The target was the outer membrane lipoprotein BamD-like domain-containing protein of a Myxococcales bacterium.

Target sequence: MGDELRAELVLIGKARRALQADDPQRALELLDAHARAFPQGQMREDRQVLRIEALCAADKGQQARAEARQLLRTYPGSAHAGRVREACPTR

Starting antibody Fv, numbered sequentially along each of its heavy (H:) and light (L:) chains: VH: QVQLQESGPGLVKPSETLSLTCTVSGGSVSSQRWSWVRQPPGKGLEWIGYINDEEDLKYNPSLKSRLTISVDMSKSQFSLTLSSATAADTAVYYCARHEELDGRRIIVYWGQGTLVTVSS VL: DIVMTQSPLSLPVTPGEPASISCRSSQSFDSGGGNKLLAWYLQKPGQSPQLLIYLISKRFSGVPDRFSGSGSGTDFTLKISRVEAEDVGVYYCMQVSKSSYTFGQGTRLEIK

The two are predicted to dock like this:
């Protein structure tokens, strides 16, 4: 495993744990750090999925839904499509 | 000072829909998160769900199939309906407002509660 | 699903003595650099619940310093250093996980 991918996985893992503990602001901070350090990183789809979930948990549902639509356009065959569609419901 | 007041019928027949409204006064409805919580007589608290000013929703999974929460920003109100009521839905129903404390949404302000009895 | 288990369920205390209430979560969801969203509420007789402690150990505004919270992982504790008559009521812990809120079953604190 390359050093860059290992560093990505550390940041993404920390962000996932922050979201699981209902700390969406911390998760967004970690995801922003990943985006700055690894804009073309291998974990960029995972970053975007976690960001959508964190935005919703932070009461930024309109932004979460806009980013969900963009993710599905960027990755039309995503294994995360169901998760992303259900991340921030309005019904 | 922010105040919340629950209103609605105190008696609901089995199989009918339980419906409540919370009126918020002394504060803005925008940029806020609001919850419903219930407490069966003599028992503990059970969270029902929340809505925010962007109409994002989260429901207690155990109630999700019967539950609707909505907000009317123009009236400073948010509402709860629970379809197919049974005796197990008899409880004091509280509406509540979250506050942002250290970056987290914490339930802080509670209404006084209203008893809803589901009985023939 | 998360289950929050409190002990004891009934806690008689002599006034002026300390009290300790435990809350255990069936699952642990720690943040990557912060504390779990774990709160304690008091419901005095005939009243709505009121917030005492949030983020495990932070006292809400106006809560006396005789109340303190601690814990990590799955185990959390509320302590009252010197119980007063006004502390009578039911204490609930509450955890948030995946935006779902779960209360413990409650601990009834009574004066002996």

All structures and changes in binding were computational predictions, unconfirmed by measurement.

## Candidate 1

H:L57F/L:K98R altered a CDR-H2 leucine lying along target P89, T90 and R91, and a CDR-L3 lysine whose backbone hydrogen-bonded to target D22. The pair was predicted to stabilize the complex and became the baseline. H:F57 packed against all three residues, though without the backbone bond to P89, and L:R98 paired backbones with target Q20. CDR-L1 also gained contacts with target A21 and D23, so either chain may have supplied the benefit.

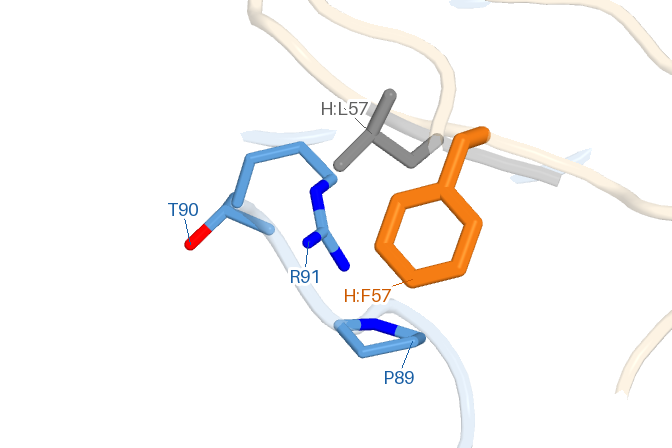
H:L57F beside target P89, T90 and R91, with the old side chain gray, the new one orange and target residues blue. These views use one predicted model apiece and draw its polar contacts as dashes; only those that persist from model to model count as bonds in the text.

## Candidate 2

H:K58R/L:S31N changed a CDR-H2 lysine with no stable contact and a CDR-L1 serine hydrogen-bonded to target D23. These edits made the predicted binding far worse. No reliable pose emerged, leaving the cause unexplained.

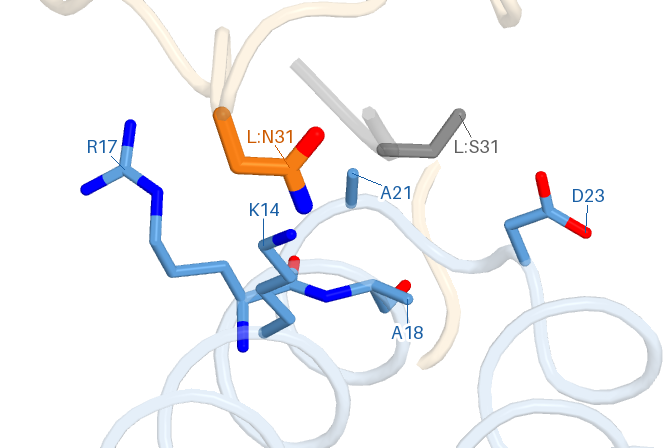
L:S31N overlaid on the baseline pose near target A18, A21 and D23.

## Candidate 3

In CDR-H3, H:G103T/H:R104N replaced a glycine grazing target Q25 and an arginine that salt-bridged target D23 and hydrogen-bonded to the A21 and D22 backbone. All told, the variant was expected to bind more weakly. H:T103 added little, and H:N104 held no lasting contact. A short, neutral amide probably could not replace arginine at this acidic loop, despite a new salt bridge from L:R98 to target E53.

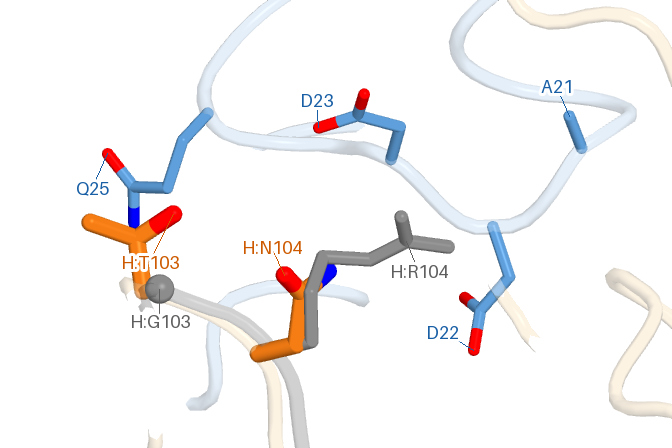
H:R104N/H:G103T beside target A21, D22, D23 and Q25.

## Candidate 4

H:I51E/H:E54D/L:G32E altered a CDR-H2 glutamate hydrogen-bonded to the backbone of target G61 and Q62, along with residues at the margins of target R91 (H:I51) and R26 (L:G32). Set against the baseline, this was a far weaker predicted binder. Its placement was uncertain, although aspartate may have been too short to keep the glutamate's bonds.

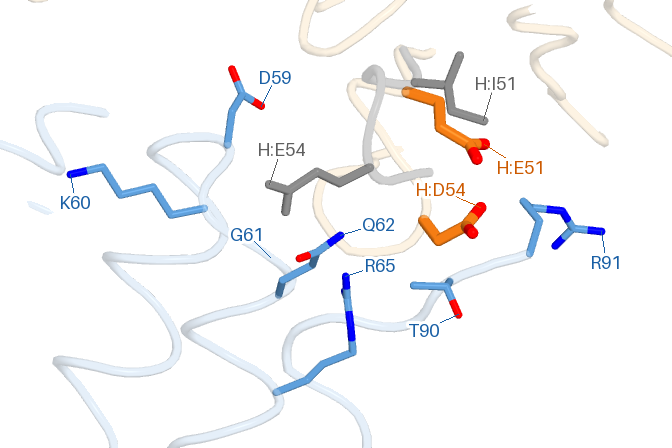
H:E54D/H:I51E overlaid on the baseline pose near target G61, Q62 and R91.

## Candidate 5

H:E55G/H:K58R/H:G103N changed a CDR-H2 glutamate skimming target P89 to R91, the disengaged lysine and the glycine near target Q25. The combination stabilized the modelled complex and was carried forward. The H:G55 backbone hydrogen-bonded to target T90 and R91, H:N103 packed against Q25, and H:R58 remained disengaged. Glycine's flexibility plausibly let the loop fit the target's tail, though no edit was isolated. The gain came despite L:S99 losing its bonds to target D22.

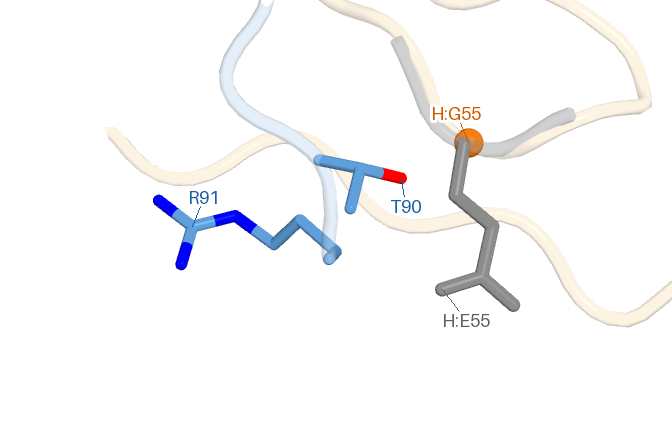
H:E55G beside target T90 and R91.

## Candidate 6

H:N52H/H:D56E/H:Y59H replaced three CDR-H2 residues that bonded, respectively, to target D59, to G61 and R65, and to R91. The edits left the antibody binding far worse in the prediction. The pose shifted and all these bonds disappeared, as did those of H:G55. H:H52 and H:E56 merely packed near target D59. Since even glutamate lost the R65 salt bridge, geometry seemed to matter as well as charge.

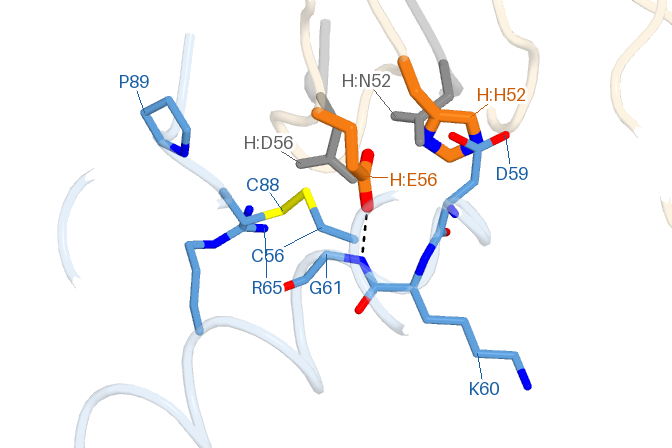
H:D56E/H:N52H near target C56, D59, G61 and R65.

## Candidate 7

H:E54L/L:S97D changed the glutamate bonded to target G61, Q62 and T90, and a CDR-L3 serine loosely adjoining target Q20 to D22. Overall, the variant was computed to bind much more weakly. No dependable pose was obtained. Leucine cannot form side-chain hydrogen bonds, and the new aspartate may have been repelled by target D22.

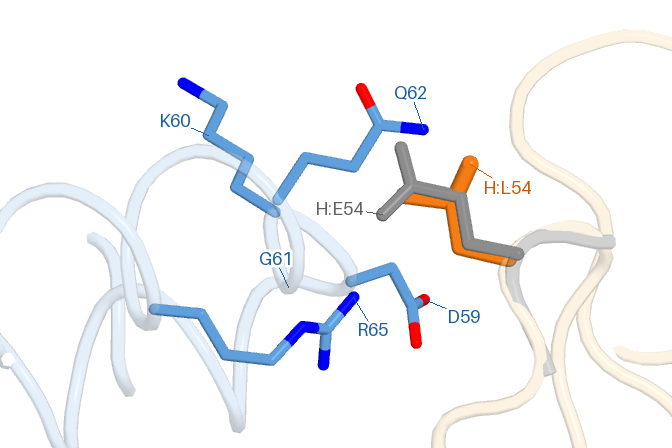
H:E54L overlaid on the baseline pose near target G61, Q62 and R65.

## Candidate 8

H:R104W/L:V96A replaced the arginine gripping target A21 to D23 and a CDR-L3 valine packed against D22. Relative to the baseline, the variant was a far weaker predicted binder. H:W104 still rested on D23 but lacked the salt bridge and hydrogen bonds, while L:A96 hardly reached the loop. Together with candidate 3, this suggested that H:R104 contributed charge and hydrogen-bond donors that bulk could not replace.

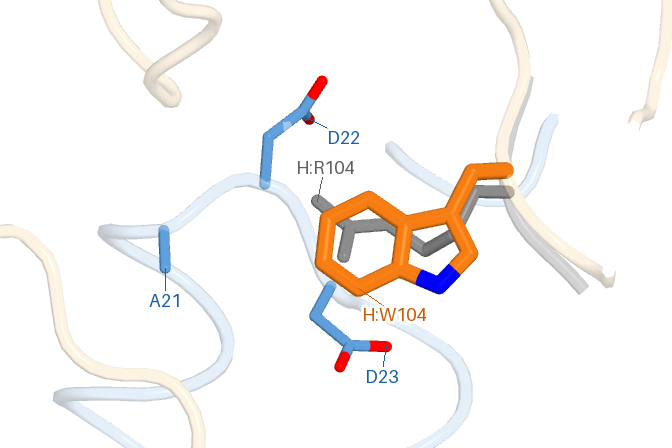
H:R104W beside target A21, D22 and D23.

## Candidate 9

L:V96F/L:R98Y/L:Y101H altered three CDR-L3 residues: the valine on target D22, the arginine against L19 and Q20, and a tyrosine just touching D22. The set was predicted to destabilize the complex severely. Without a credible pose, crowding by the two new large rings remained only a conjecture.

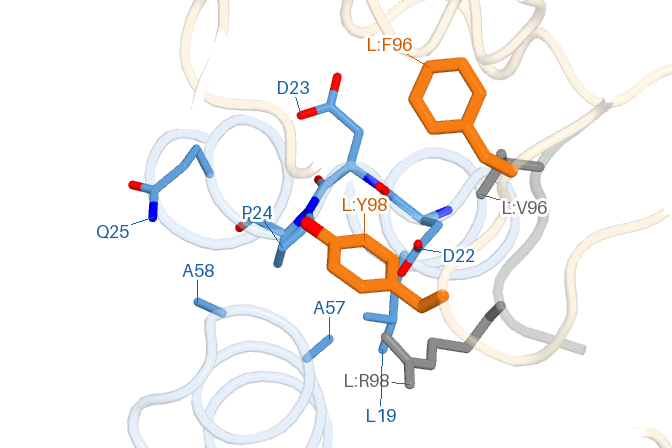
L:R98Y/L:V96F overlaid on the baseline pose near target L19, D22 and D23.

## Candidate 10

H:D56Y/L:V96W/L:R98N removed the aspartate bonded to target G61 and R65, the valine on D22 and the arginine along L19 and Q20. These edits worsened the modelled binding. In a shifted pose, H:Y56 packed against target C56 and A57, while both new light-chain residues made only glancing contact. H:E54 took over the R65 salt bridge, which apparently did not offset the looser CDR-L3 or the loss of H:G55's bonds to the tail.

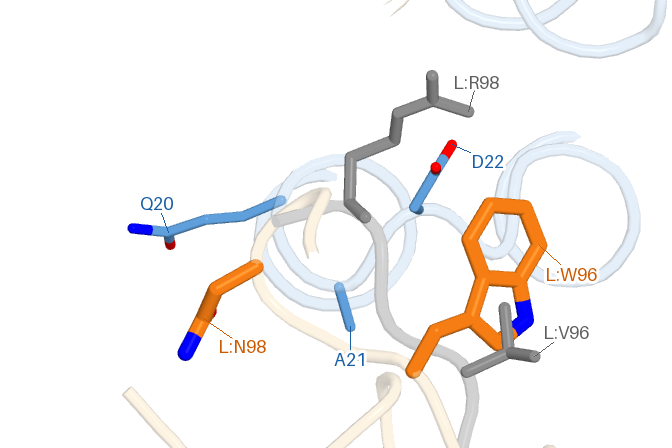
L:R98N/L:V96W near target Q20, A21 and D22, with the previous binder overlaid on the new pose.

## Candidate 11

H:Y59V/L:F29I/L:N35W changed the tyrosine hydrogen-bonded to target R91 and two CDR-L1 residues, one packed against target Q20 and A21, the other peripheral to D23 and R26. On balance, the variant was expected to bind far more weakly. H:V59 and L:W35 made no persistent contact, L:I29 only brushed A21, and H:R104 lost its bonds to the target backbone. The smaller side chains at H:59 and L:29 probably loosened both ends of the interface.

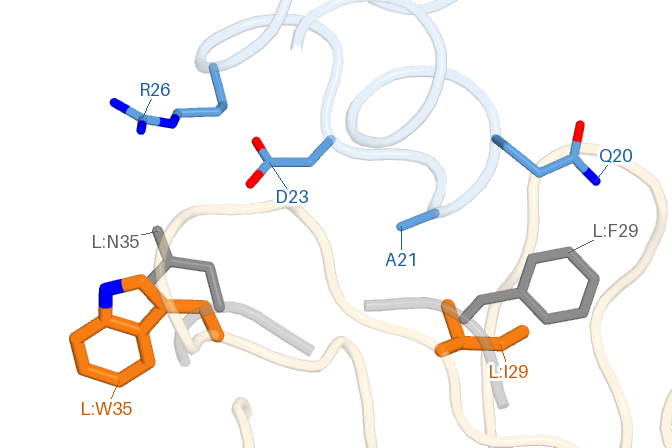
L:F29I/L:N35W near target Q20, A21, D23 and R26.

## Candidate 12

H:R33Y/H:Y59I/L:G32H replaced the CDR-H1 arginine bonded to target A57 and D59, the tyrosine bonded to R91 and the glycine near R26. Compared with the baseline, this was a much weaker computed binder. Its pose could not be established, but tyrosine could not have preserved the salt bridge to D59, a plausible cost.

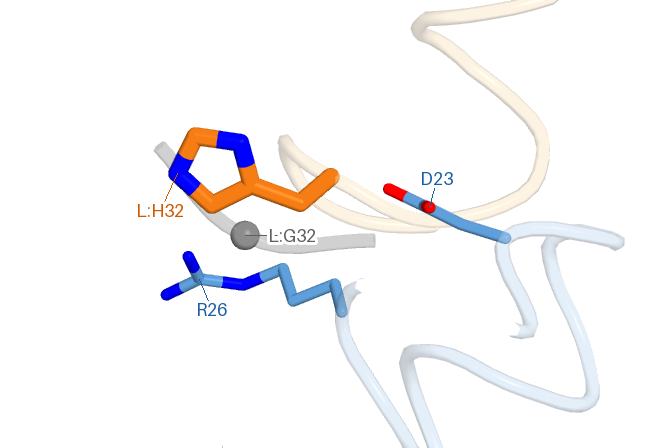
L:G32H overlaid on the baseline pose near target D23 and R26.

## Candidate 13

H:F57Y/L:S31N/L:G32S altered the phenylalanine on target P89 to R91, the serine contacting A18, D23 and R26, and the neighbouring glycine at the edge of R26. The edits stabilized the predicted complex and formed the new baseline. H:Y57 kept its packing and regained the backbone bond to P89. L:N31 retained the bonds to D23 and R26, and L:S32 hydrogen-bonded to the K14 backbone and to R26. Small polar residues appeared to suit this helical surface.

Both edits of candidate 2 were now present in an improved design, so their effect seemed to depend on the surrounding sequence.

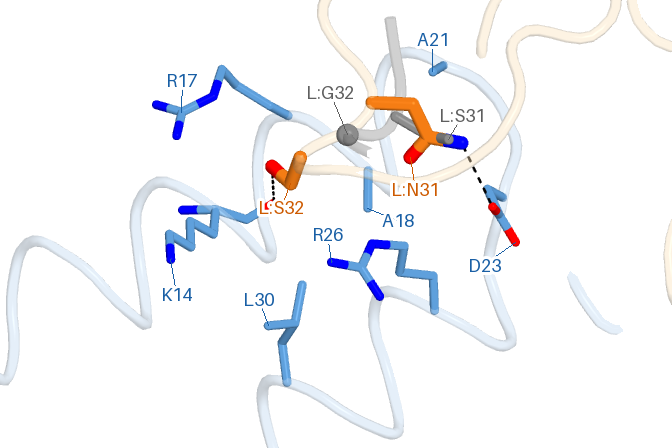
L:S31N/L:G32S beside target K14, A21, D23 and R26.

## Candidate 14

H:D56S/L:G33L/L:G34V changed the aspartate contacting target R65, C88 and T90, and two CDR-L1 glycines lying lightly against R26. They made the antibody bind worse in the model. H:S56 formed only a hydrogen bond to R65. L:L33 packed against target K14 and R17, and L:V34 against A18, A21, D23 and R26, but L:N31 lost its hold on A21 and D23. The extra packing apparently did not repay the lost polar interactions.

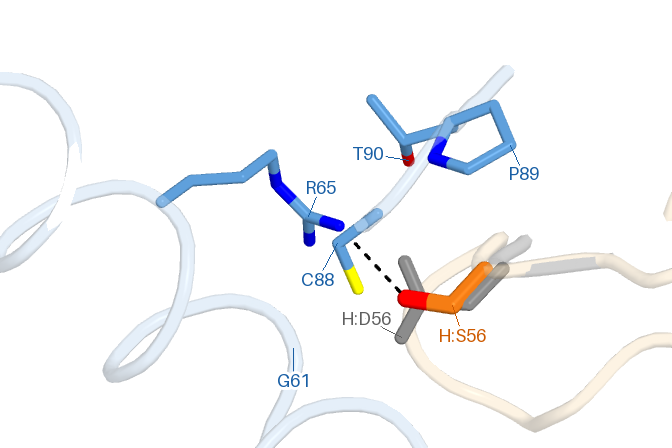
H:D56S near target R65, C88 and T90.

## Candidate 15

H:R58E/L:S32D/L:R98K replaced an arginine grazing target C56 and A87, the serine bonded to K14 and R26, and the arginine that lay along L19 and Q20 and now salt-bridged E53. All told, predicted binding was far weaker. H:E58 was disengaged, and L:D32 traded its K14 hydrogen bond for a salt bridge to R17. L:K98 lost the E53 bridge and the Q20 backbone pairing, suggesting that positive charge alone was insufficient there. H:D56 and H:Y57 also lost bonds to the tail.

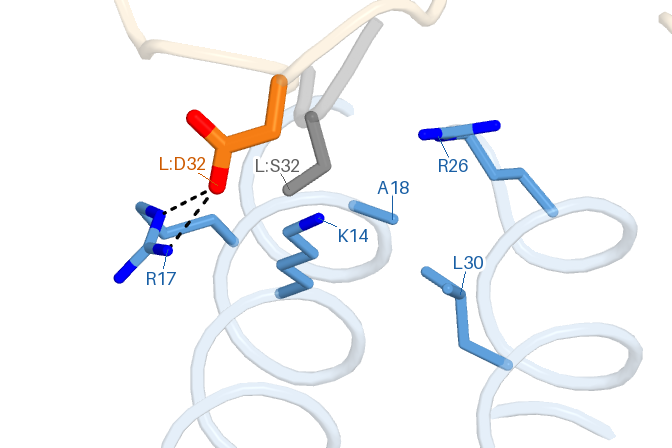
L:S32D beside target K14, R17 and R26.

## Candidate 16

H:Y57G/H:Y59F/L:D30N altered the two tyrosines holding target P89 to R91 and a CDR-L1 aspartate packed against R17. Set against the baseline, the variant was a far weaker predicted binder. H:G57 scarcely touched P89, H:F59 packed against R91 without a hydrogen bond, and L:N30 lost contact. H:G55, H:D56 and H:I69 each lost a bond to the tail, consistent with the tyrosines holding it in place.

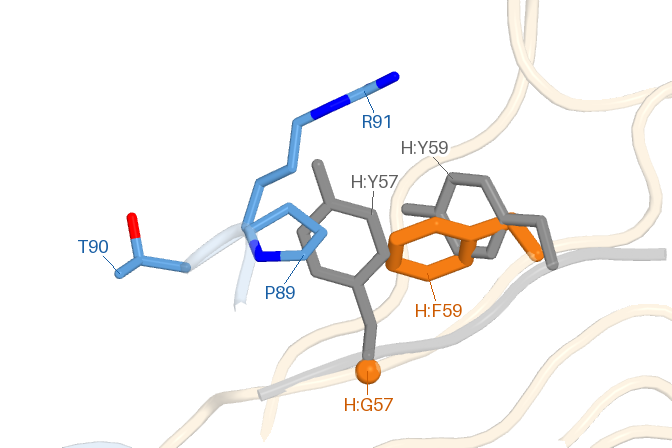
H:Y57G/H:Y59F beside target P89, T90 and R91.

## The final design and the target's preferences

Candidate 13 was the best design and was predicted, with a confidently modelled interface, to bind far better than the starting antibody. It carried H:E55G/H:L57Y/H:K58R/H:G103N and L:S31N/L:G32S/L:K98R.

Final sequence: VH: QVQLQESGPGLVKPSETLSLTCTVSGGSVSSQRWSWVRQPPGKGLEWIGYINDEGDYRYNPSLKSRLTISVDMSKSQFSLTLSSATAADTAVYYCARHEELDNRRIIVYWGQGTLVTVSS VL: DIVMTQSPLSLPVTPGEPASISCRSSQSFDNSGGNKLLAWYLQKPGQSPQLLIYLISKRFSGVPDRFSGSGSGTDFTLKISRVEAEDVGVYYCMQVSRSSYTFGQGTRLEIK

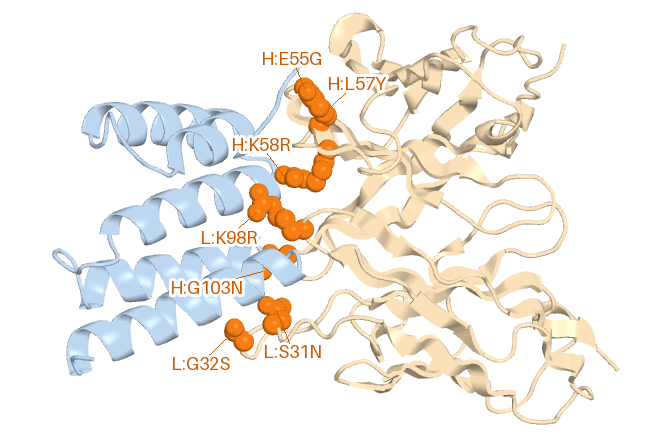
The whole final complex, with the target pale blue, the binder pale orange and side chains differing from the start as orange spheres.

Because edits were always combined, preferences at single positions were inferences. Along the target's tail, the predictions favored glycine at H:55 for backbone bonding, an aromatic ring at H:57 for packing and tyrosine at H:59 for a hydrogen bond to R91. Aspartate at H:56 paired with nearby target R65.

At the acidic sites, they favored arginines: H:R33 and the unedited H:R105 at target D59, supported by H:N52; H:R104 at D23; and L:R98 at E53. Valine suited L:96 against target D22, while small, neutral polar residues at L:31 and L:32 hydrogen-bonded to target K14, D23 and R26.

The predictions argued against replacing these arginines, H:D56, H:Y59 or H:E54, even with close analogues where those were tried, and against resizing L:V96 or stripping the ring from H:57. New hydrophobic packing was not favored when it came at the expense of established salt bridges and hydrogen bonds.